# Nanobody variants against a phage protein

The starting design is a 123-residue nanobody (VHH), and its target is a phage protein.

Starting design: QVQLQESGGGLVQPGGSLRLSCAASGDISRRSVVGWYRQAPGHQRELVAVKSSSGYRDYTESVKGRFTISRDNARKMVYLQMNSLKPEDTAVYYCNALVLRRGGLPITTYEYWGQGTQVTVSS

Target: MSNTETMTKTSFADYVATQDARNTIQLNIRKYCLMLCDALLMDIERQHPNSGYKFFIEEGRKYHKIVMTDCGGSNSVHAFVDKKTGEVFKPASWKAPAKIVRYNLLSIESREQCFERADWAGGYLYVR

Backbone model:
Amino acid sequence: MSNTETMTKTSFADYVATQDARNTIQLNIRKYCLMLCDALLMDIERQHPNSGYKFFIEEGRKYHKIVMTDCGGSNSVHAFVDKKTGEVFKPASWKAPAKIVRYNLLSIESREQCFERADWAGGYLYVR
Amino acid sequence: QVQLQESGGGLVQPGGSLRLSCAASGDISRRSVVGWYRQAPGHQRELVAVKSSSGYRDYTESVKGRFTISRDNARKMVYLQMNSLKPEDTAVYYCNALVLRRGGLPITTYEYWGQGTQVTVSS
Repeated sequence: MSNTETMTKTSFADYVATQDARNTIQLNIRKYCLMLCDALLMDIERQHPNSGYKFFIEEGRKYHKIVMTDCGGSNSVHAFVDKKTGEVFKPASWKAPAKIVRYNLLSIESREQCFERADWAGGYLYVR
Repeated sequence: QVQLQESGGGLVQPGGSLRLSCAASGDISRRSVVGWYRQAPGHQRELVAVKSSSGYRDYTESVKGRFTISRDNARKMVYLQMNSLKPEDTAVYYCNALVLRRGGLPITTYEYWGQGTQVTVSS
């Protein structure tokens, strides 16, 4: 079974490569969350120049929260993004996403649609 | 079309330092996330460092504390300071920029890559 031993043997180098791949995926998801924040800011600035609104990432255990700060300084959760899958959800509460996936930031087509449709008020996160 | 040009690669001993530079031919200062990827022979290209236009930075675990990404928007430059280099850091390093533009509706995503610069850390 020489080819099996060659193909299935796990080494420290293989372990490191697997961890690097996971870290790369998670870092890419964070990169795309940052891009989503920029897309949302572009949307509100088009409608309300100098609005004072801000978007940032609040990292949780399972999800990144995309948090909106309105002009009065109040925070609300705009969206949840799964840190491992890149799946995007509308919020169900401050702590939890709704269950239906709206977009996936690791899918090129879905990511592009997400950024193209980004709506500071959240309409793009609703299922038609 | 924006072009990215890397420089600063080379041969260095373990424990040494290099500073990579990436020059952009056009404006990448607004609504962008810049990054450095690397690819060793026989491996997939991996994202090692990212910096948003708002100043947020992050790194893959294997380079945290050793690498620092920075940018100079006025000069259209992105940098990667690499300290405490190890043989495992040997790779071709690529500059990347992901830019949102509202040329019309809807928002369009543009992705730009450099041609790469070789970093070799010899034992």

Numbering runs sequentially along each chain, with no antibody scheme applied. Every structure and outcome here comes from a model's prediction, and none is measured.

The nanobody lies along a largely helical surface. Its framework and CDR2 cover the target from Thr24 to Leu34, with binder Tyr37 hydrogen-bonded to target Lys31 and binder Asp58 salt-bridged to target Arg30. CDR1 reaches as far as target Glu45, while CDR3 covers a nonpolar patch formed by target Met35, Ala39, Met42 and Phe115. Each step starts from the reference, the best design so far.

## Step 1: Ser32→Ile, Leu105→Tyr, Glu111→Arg

Binder Ser32 grazes target Met35 and Asp38, binder Glu111 grazes target Lys31, and binder Leu105 has no lasting partner.

These changes leave the predicted hold far looser, and the reference stands. The variant cannot be placed reliably, so contacts offer no explanation. Arginine may repel target Lys31, but that change is not isolated.

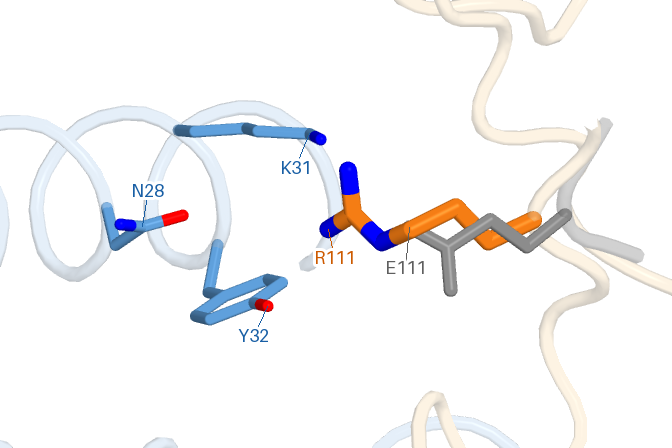
Glu111→Arg, overlaid on the earlier pose near target Asn28, Lys31 and Tyr32, with the old side chain gray, the new one orange and target residues blue. In every panel, a dashed line is a polar contact in that particular model; the text counts only contacts that most of the models share.

## Step 2: Ser53→Tyr

In CDR2, Ser53 lightly touches target Asp38.

The short version: much worse predicted binding, so serine stays. The tyrosine finds no stable contact, which suggests that a large ring fits poorly beside this acid.

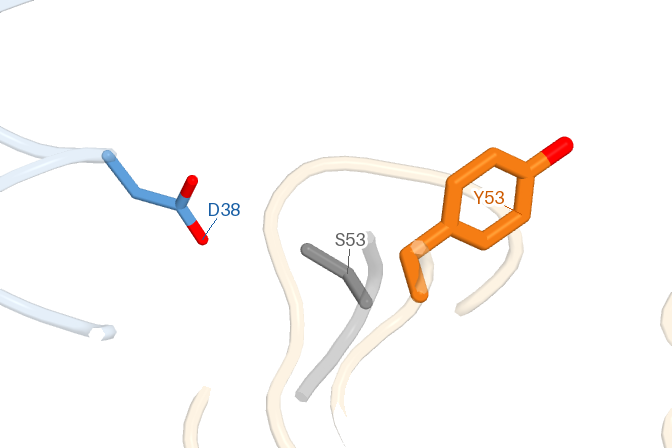
Ser53→Tyr beside target Asp38.

## Step 3: Ser32→Arg, Asn96→Trp, Leu105→Trp

Binder Ser32 and Asn96 skim target Asp38 and Lys31, respectively, while binder Leu105 makes no regular contact.

With these changes present, modelled binding appears greatly diminished, and none is kept. No dependable pose emerges. The larger side chains may crowd the interface, though their effects cannot be separated.

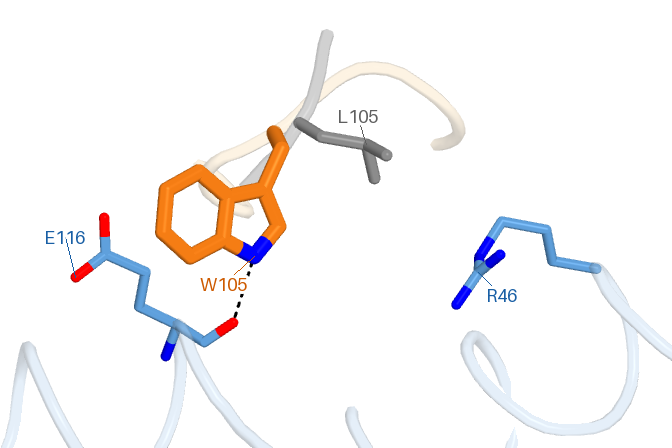
Leu105→Trp with target Arg46 and Glu116.

## Step 4: Leu98→Gln

In CDR3, Leu98 rests against target Lys31, Tyr32 and Met35.

When it comes to this change, predicted binding gets better, and the variant becomes the reference. Glutamine stays against target Met35 and hydrogen-bonds to target Lys31. Its amide probably suits the lysine's charged tip, for which leucine offers no polar partner.

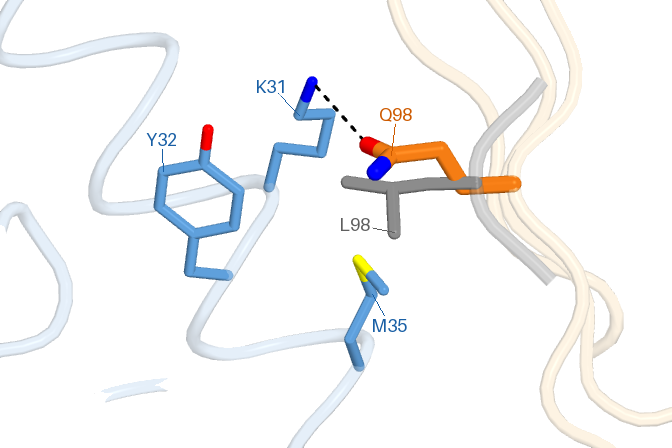
Leu98→Gln among target Lys31, Tyr32 and Met35.

## Step 5: Asp58→Thr, Leu100→Arg, Pro106→Thr

Binder Asp58 touches target Leu27 and pairs with target Arg30. In CDR3, Leu100 nestles among target Met35, Asp38, Ala39 and Met42, and Pro106 meets target Glu116.

For this set, the model expects binding to fall sharply, so the reference stands. The pose is too uncertain to read. Removing a salt bridge and putting a charge on a mostly nonpolar patch are both plausible costs.

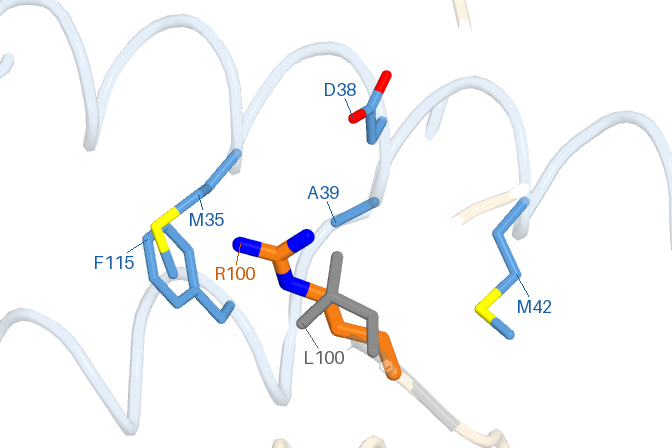
Leu100→Arg with target Met35, Asp38, Ala39, Met42 and Phe115.

## Step 6: Tyr59→Ile, Gln98→Tyr, Arg101→Phe

Binder Tyr59 and Arg101 brush target Leu27 and Met42, respectively. Binder Gln98 hydrogen-bonds to target Lys31 and leans on target Met35.

The changes leave the computed hold far looser and are dropped. Binder Ile59 and Phe101 lack steady partners, while binder Tyr98 covers target Lys31, Tyr32 and Met35 and hydrogen-bonds to target Arg111. Elsewhere, CDR3 gains packing on target Phe115 and a salt bridge to target Lys31. Such gains do not explain the result. Losing the hydrogen bonds from binder Gln98 to target Lys31 and from binder Glu46 to target Thr24 may contribute.

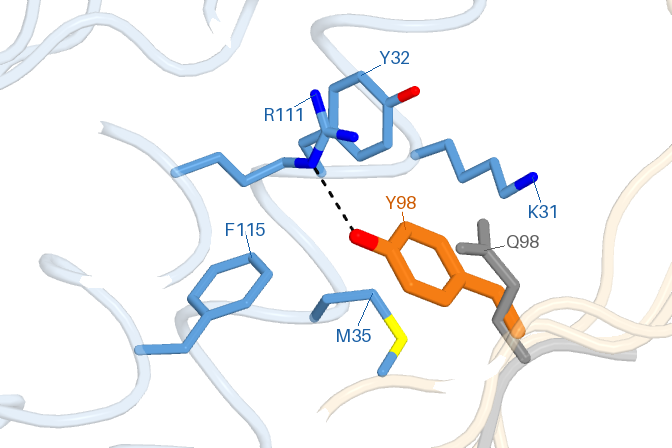
Gln98→Tyr with target Lys31, Tyr32, Met35, Arg111 and Phe115.

## Step 7: Leu100→Thr, Arg102→Tyr, Pro106→Glu

Binder Leu100 covers the target's methionine patch, binder Arg102 lies against the like-charged target Arg46, and binder Pro106 touches target Glu116.

In short, expect much worse binding; the reference is unchanged. The model settles on no trustworthy pose. Threonine may be too small and polar for the patch, and the new glutamate may repel target Glu116.

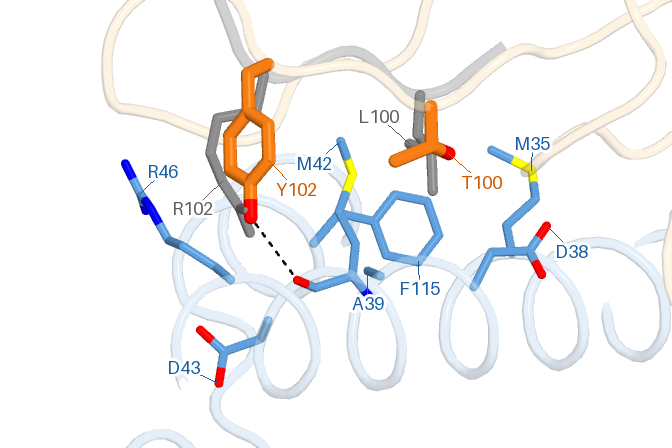
Arg102→Tyr and Leu100→Thr with target residues including Met35, Met42 and Arg46.

## Step 8: Ser32→Leu, Val50→Thr, Arg102→Ser

Binder Ser32 grazes target Asp38, binder Val50 rests on target Leu27 and Lys31, and binder Arg102 adjoins target Arg46.

With this trio, predicted binding appears essentially unaffected, and the reference stays. Binder Leu32 has no steady contact, while binder Thr50 and Ser102 only skim target Lys31 and Met42, respectively. Some CDR1 packing and the hydrogen bond to target Thr24 disappear, but binder Ser53 gains one to target Asp38. That gain and reduced charge repulsion may offset the losses.

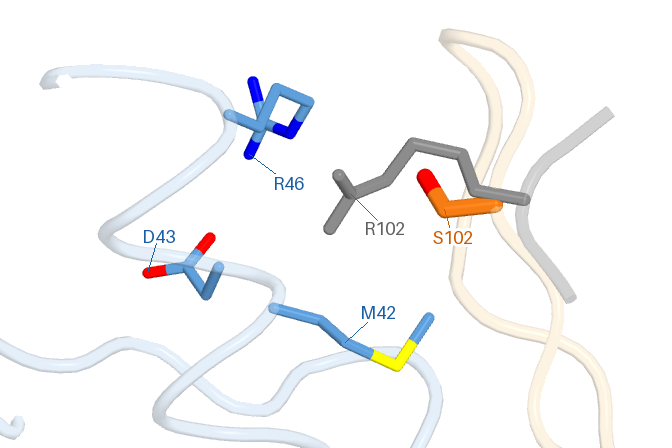
Arg102→Ser near target Met42, Asp43 and Arg46.

## Step 9: Gln98→Asn, Pro106→Leu, Thr108→Lys

Within CDR3, Gln98 engages target Lys31 and Met35, Pro106 meets target Glu116, and Thr108 has no consistent partner.

As for these changes, modelled binding gets better, and all three carry forward. Binder Asn98 keeps target Met35 but loses the hydrogen bond, binder Leu106 just reaches target Glu116, and binder Lys108 stays free. Binder Val33 trades target Lys31 for Leu34, which binder Val50 also picks up, and binder Ser53 hydrogen-bonds to target Asp38. The benefit may come from this reseating, with no single change clearly responsible.

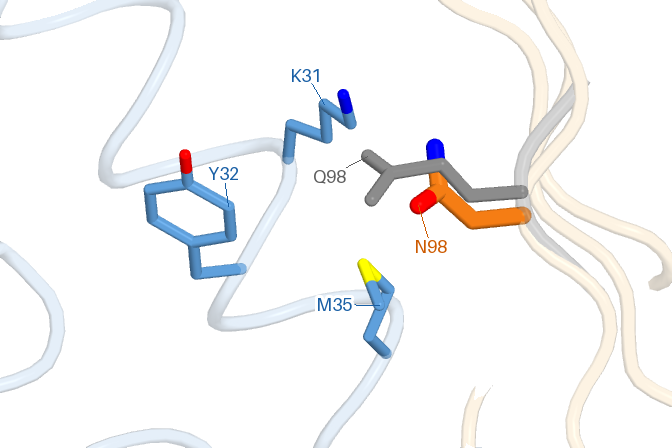
Gln98→Asn beside target Lys31, Tyr32 and Met35.

## Step 10: Ser54→Thr, Gly103→Arg, Thr109→Phe

Binder Ser54 and Gly103 make no persistent contact, and binder Thr109 sits on target Met35.

For this combination, the model expects binding to hold about level, so it is not adopted. Binder Phe109 spans target Met35 and Phe115, binder Thr54 brushes target Leu41, and binder Arg103 finds no partner. Since binder Leu100 loses target Met35, the ring may simply redistribute the packing.

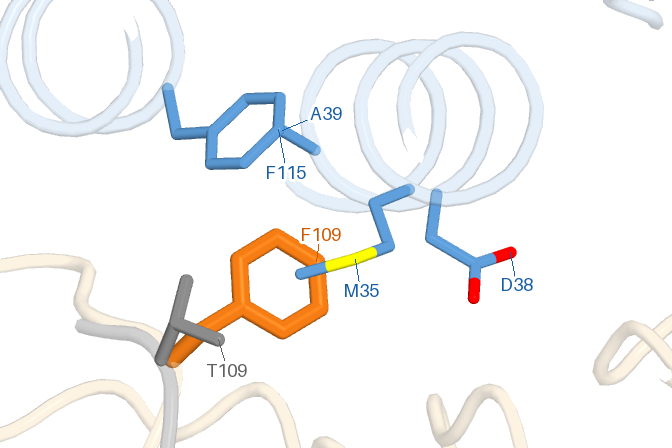
Thr109→Phe with target Met35, Asp38, Ala39 and Phe115.

## Step 11: Arg31→Ile, Leu105→Gly, Thr109→Ser

Binder Arg31 stretches across target Asp38, Leu41 and Met42 and salt-bridges to target Glu45. In CDR3, Leu105 skims target Arg46 and Glu116, and Thr109 touches target Met35.

These changes leave the predicted hold tighter, giving a new reference. Binder Ile31 and Gly105 have no stable contacts, and binder Ser109 lies against target Phe115. Binder Val50 loses target Leu34, but binder Ser32 and Asn98 now hydrogen-bond to target Asp38 and Lys31, respectively. Together, the smaller side chains may let the loops settle well enough to outweigh the lost salt bridge.

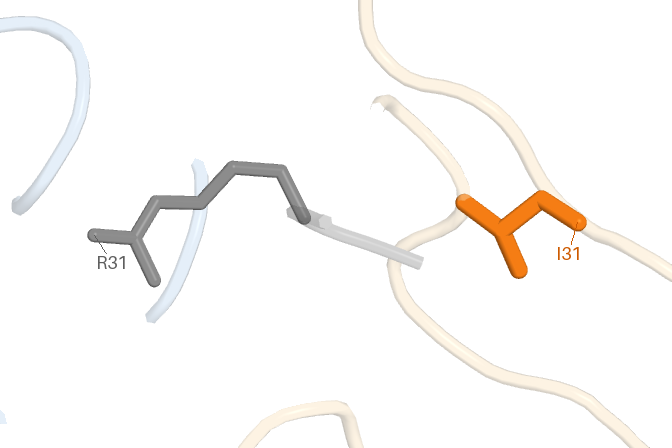
Arg31→Ile, with the old binder overlaid on the new pose and no target residue near enough to draw.

## Step 12: Val50→Ile, Asp58→Glu, Lys108→Arg

Binder Val50 touches target Lys31, and binder Asp58 meets target Leu27 and pairs with target Arg30. In this reference, binder Lys108 salt-bridges to target Glu116.

The short version: little predicted change, and the reference stands. Binder Ile50 adds target Leu27 and Arg30, and binder Arg108 preserves its salt bridge. Binder Glu58 keeps its packing but loses the charge pairing, while binder Glu46 approaches the like-charged target Asp20. Broader packing and poorer electrostatics may cancel.

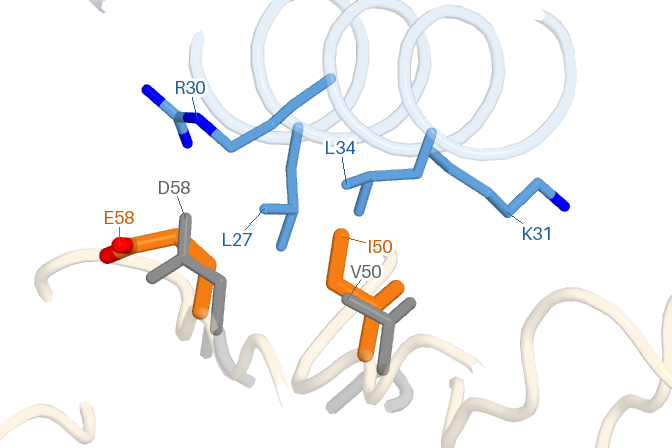
Val50→Ile and Asp58→Glu with target Leu27, Arg30, Lys31 and Leu34.

## Step 13: Leu106→Tyr

In CDR3, Leu106 rests on target Glu116.

In the presence of tyrosine, computed binding appears largely unaffected, so leucine stays. The ring meets the same residue, suggesting that extra bulk fits here but adds little.

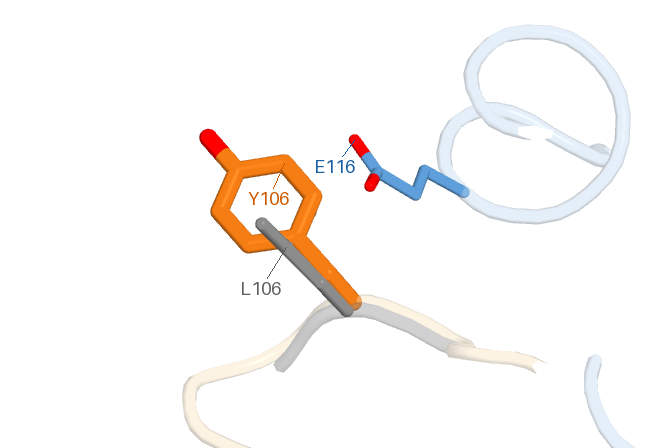
Leu106→Tyr beside target Glu116.

## Step 14: Ser53→Asn

Binder Ser53 hydrogen-bonds to target Asp38.

When it comes to this change, predicted binding stays about where it was, and serine is retained. Asparagine only grazes the acid, binder Val33 loses target Leu34, and binder Asn98 loses its bond to target Lys31. These losses do not explain the level outcome, though the serine's hydrogen bond seems dispensable.

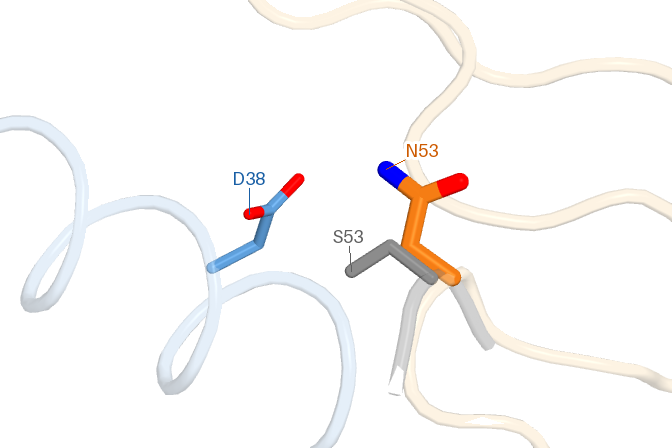
Ser53→Asn beside target Asp38.

## Step 15: Val33→Ile, Tyr56→Ile, Asn98→Asp

Binder Val33 covers target Leu34 and Met35, and binder Tyr56 also meets target Leu34. Binder Asn98 hydrogen-bonds to target Lys31 and touches target Met35.

For these changes, the model expects binding to hold roughly steady, and the reference remains. The packing survives, binder Ile33 adds target Lys31, and binder Asp98 salt-bridges to that lysine. Binder Asn96 and Glu111 lose their bonds to it, so the new acid may merely displace existing partners.

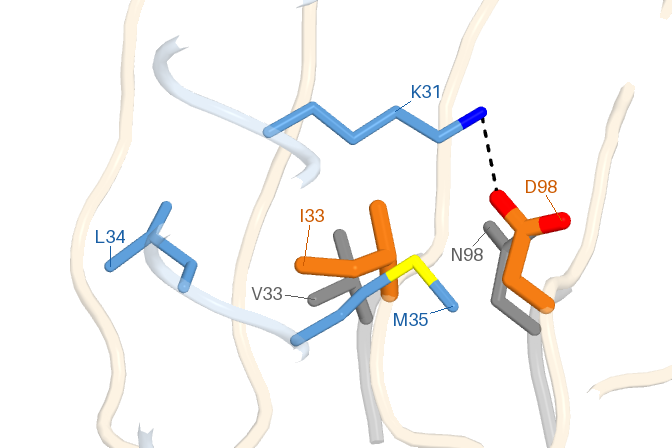
Val33→Ile and Asn98→Asp with target Lys31, Leu34 and Met35.

## The resulting design

The best design overall comes from step 11 and carries Arg31→Ile, Leu98→Asn, Leu105→Gly, Pro106→Leu, Thr108→Lys and Thr109→Ser. Its interface is confidently modelled, and its predicted binding is far better than that of the starting design.

Final sequence: QVQLQESGGGLVQPGGSLRLSCAASGDISRISVVGWYRQAPGHQRELVAVKSSSGYRDYTESVKGRFTISRDNARKMVYLQMNSLKPEDTAVYYCNANVLRRGGGLIKSYEYWGQGTQVTVSS

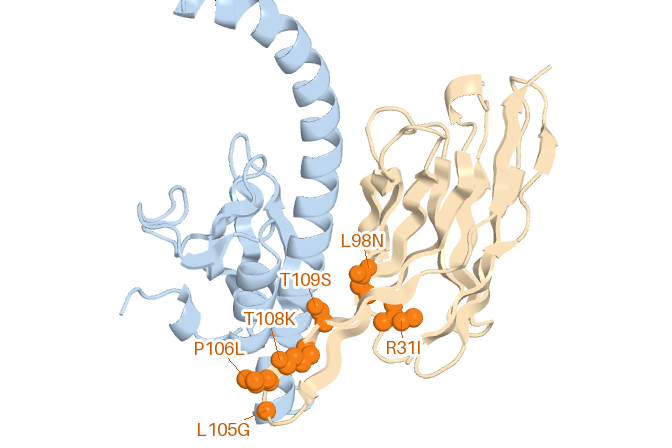
The final complex, with the target pale blue, the binder pale orange and side chains that differ from the start as orange spheres.

## What this target wants

The predictions favor polar partners around target Lys31, supplied by binder Tyr37, Asn96, Asn98 and Glu111. An amide at binder position 98 has the clearest support, since glutamine alone improves on leucine. Target Asp38 appears to suit small polar groups, such as binder Ser32 and Ser53.

They also favor nonpolar cover, with binder Val33 on target Leu34 and Met35, and binder Leu100 and Ile107 on target Ala39 and Met42. At the edges, binder Asp58 and Lys108 complement target Arg30 and Glu116. Smaller residues at binder positions 31, 105 and 109 are favored as a group.

The clearest thing to avoid in the binder is tyrosine at 53. Charged or polar replacements for Leu100, aromatic rings at 98 or 105, and charge reversal at 111 also accompany large predicted losses, although always alongside other changes.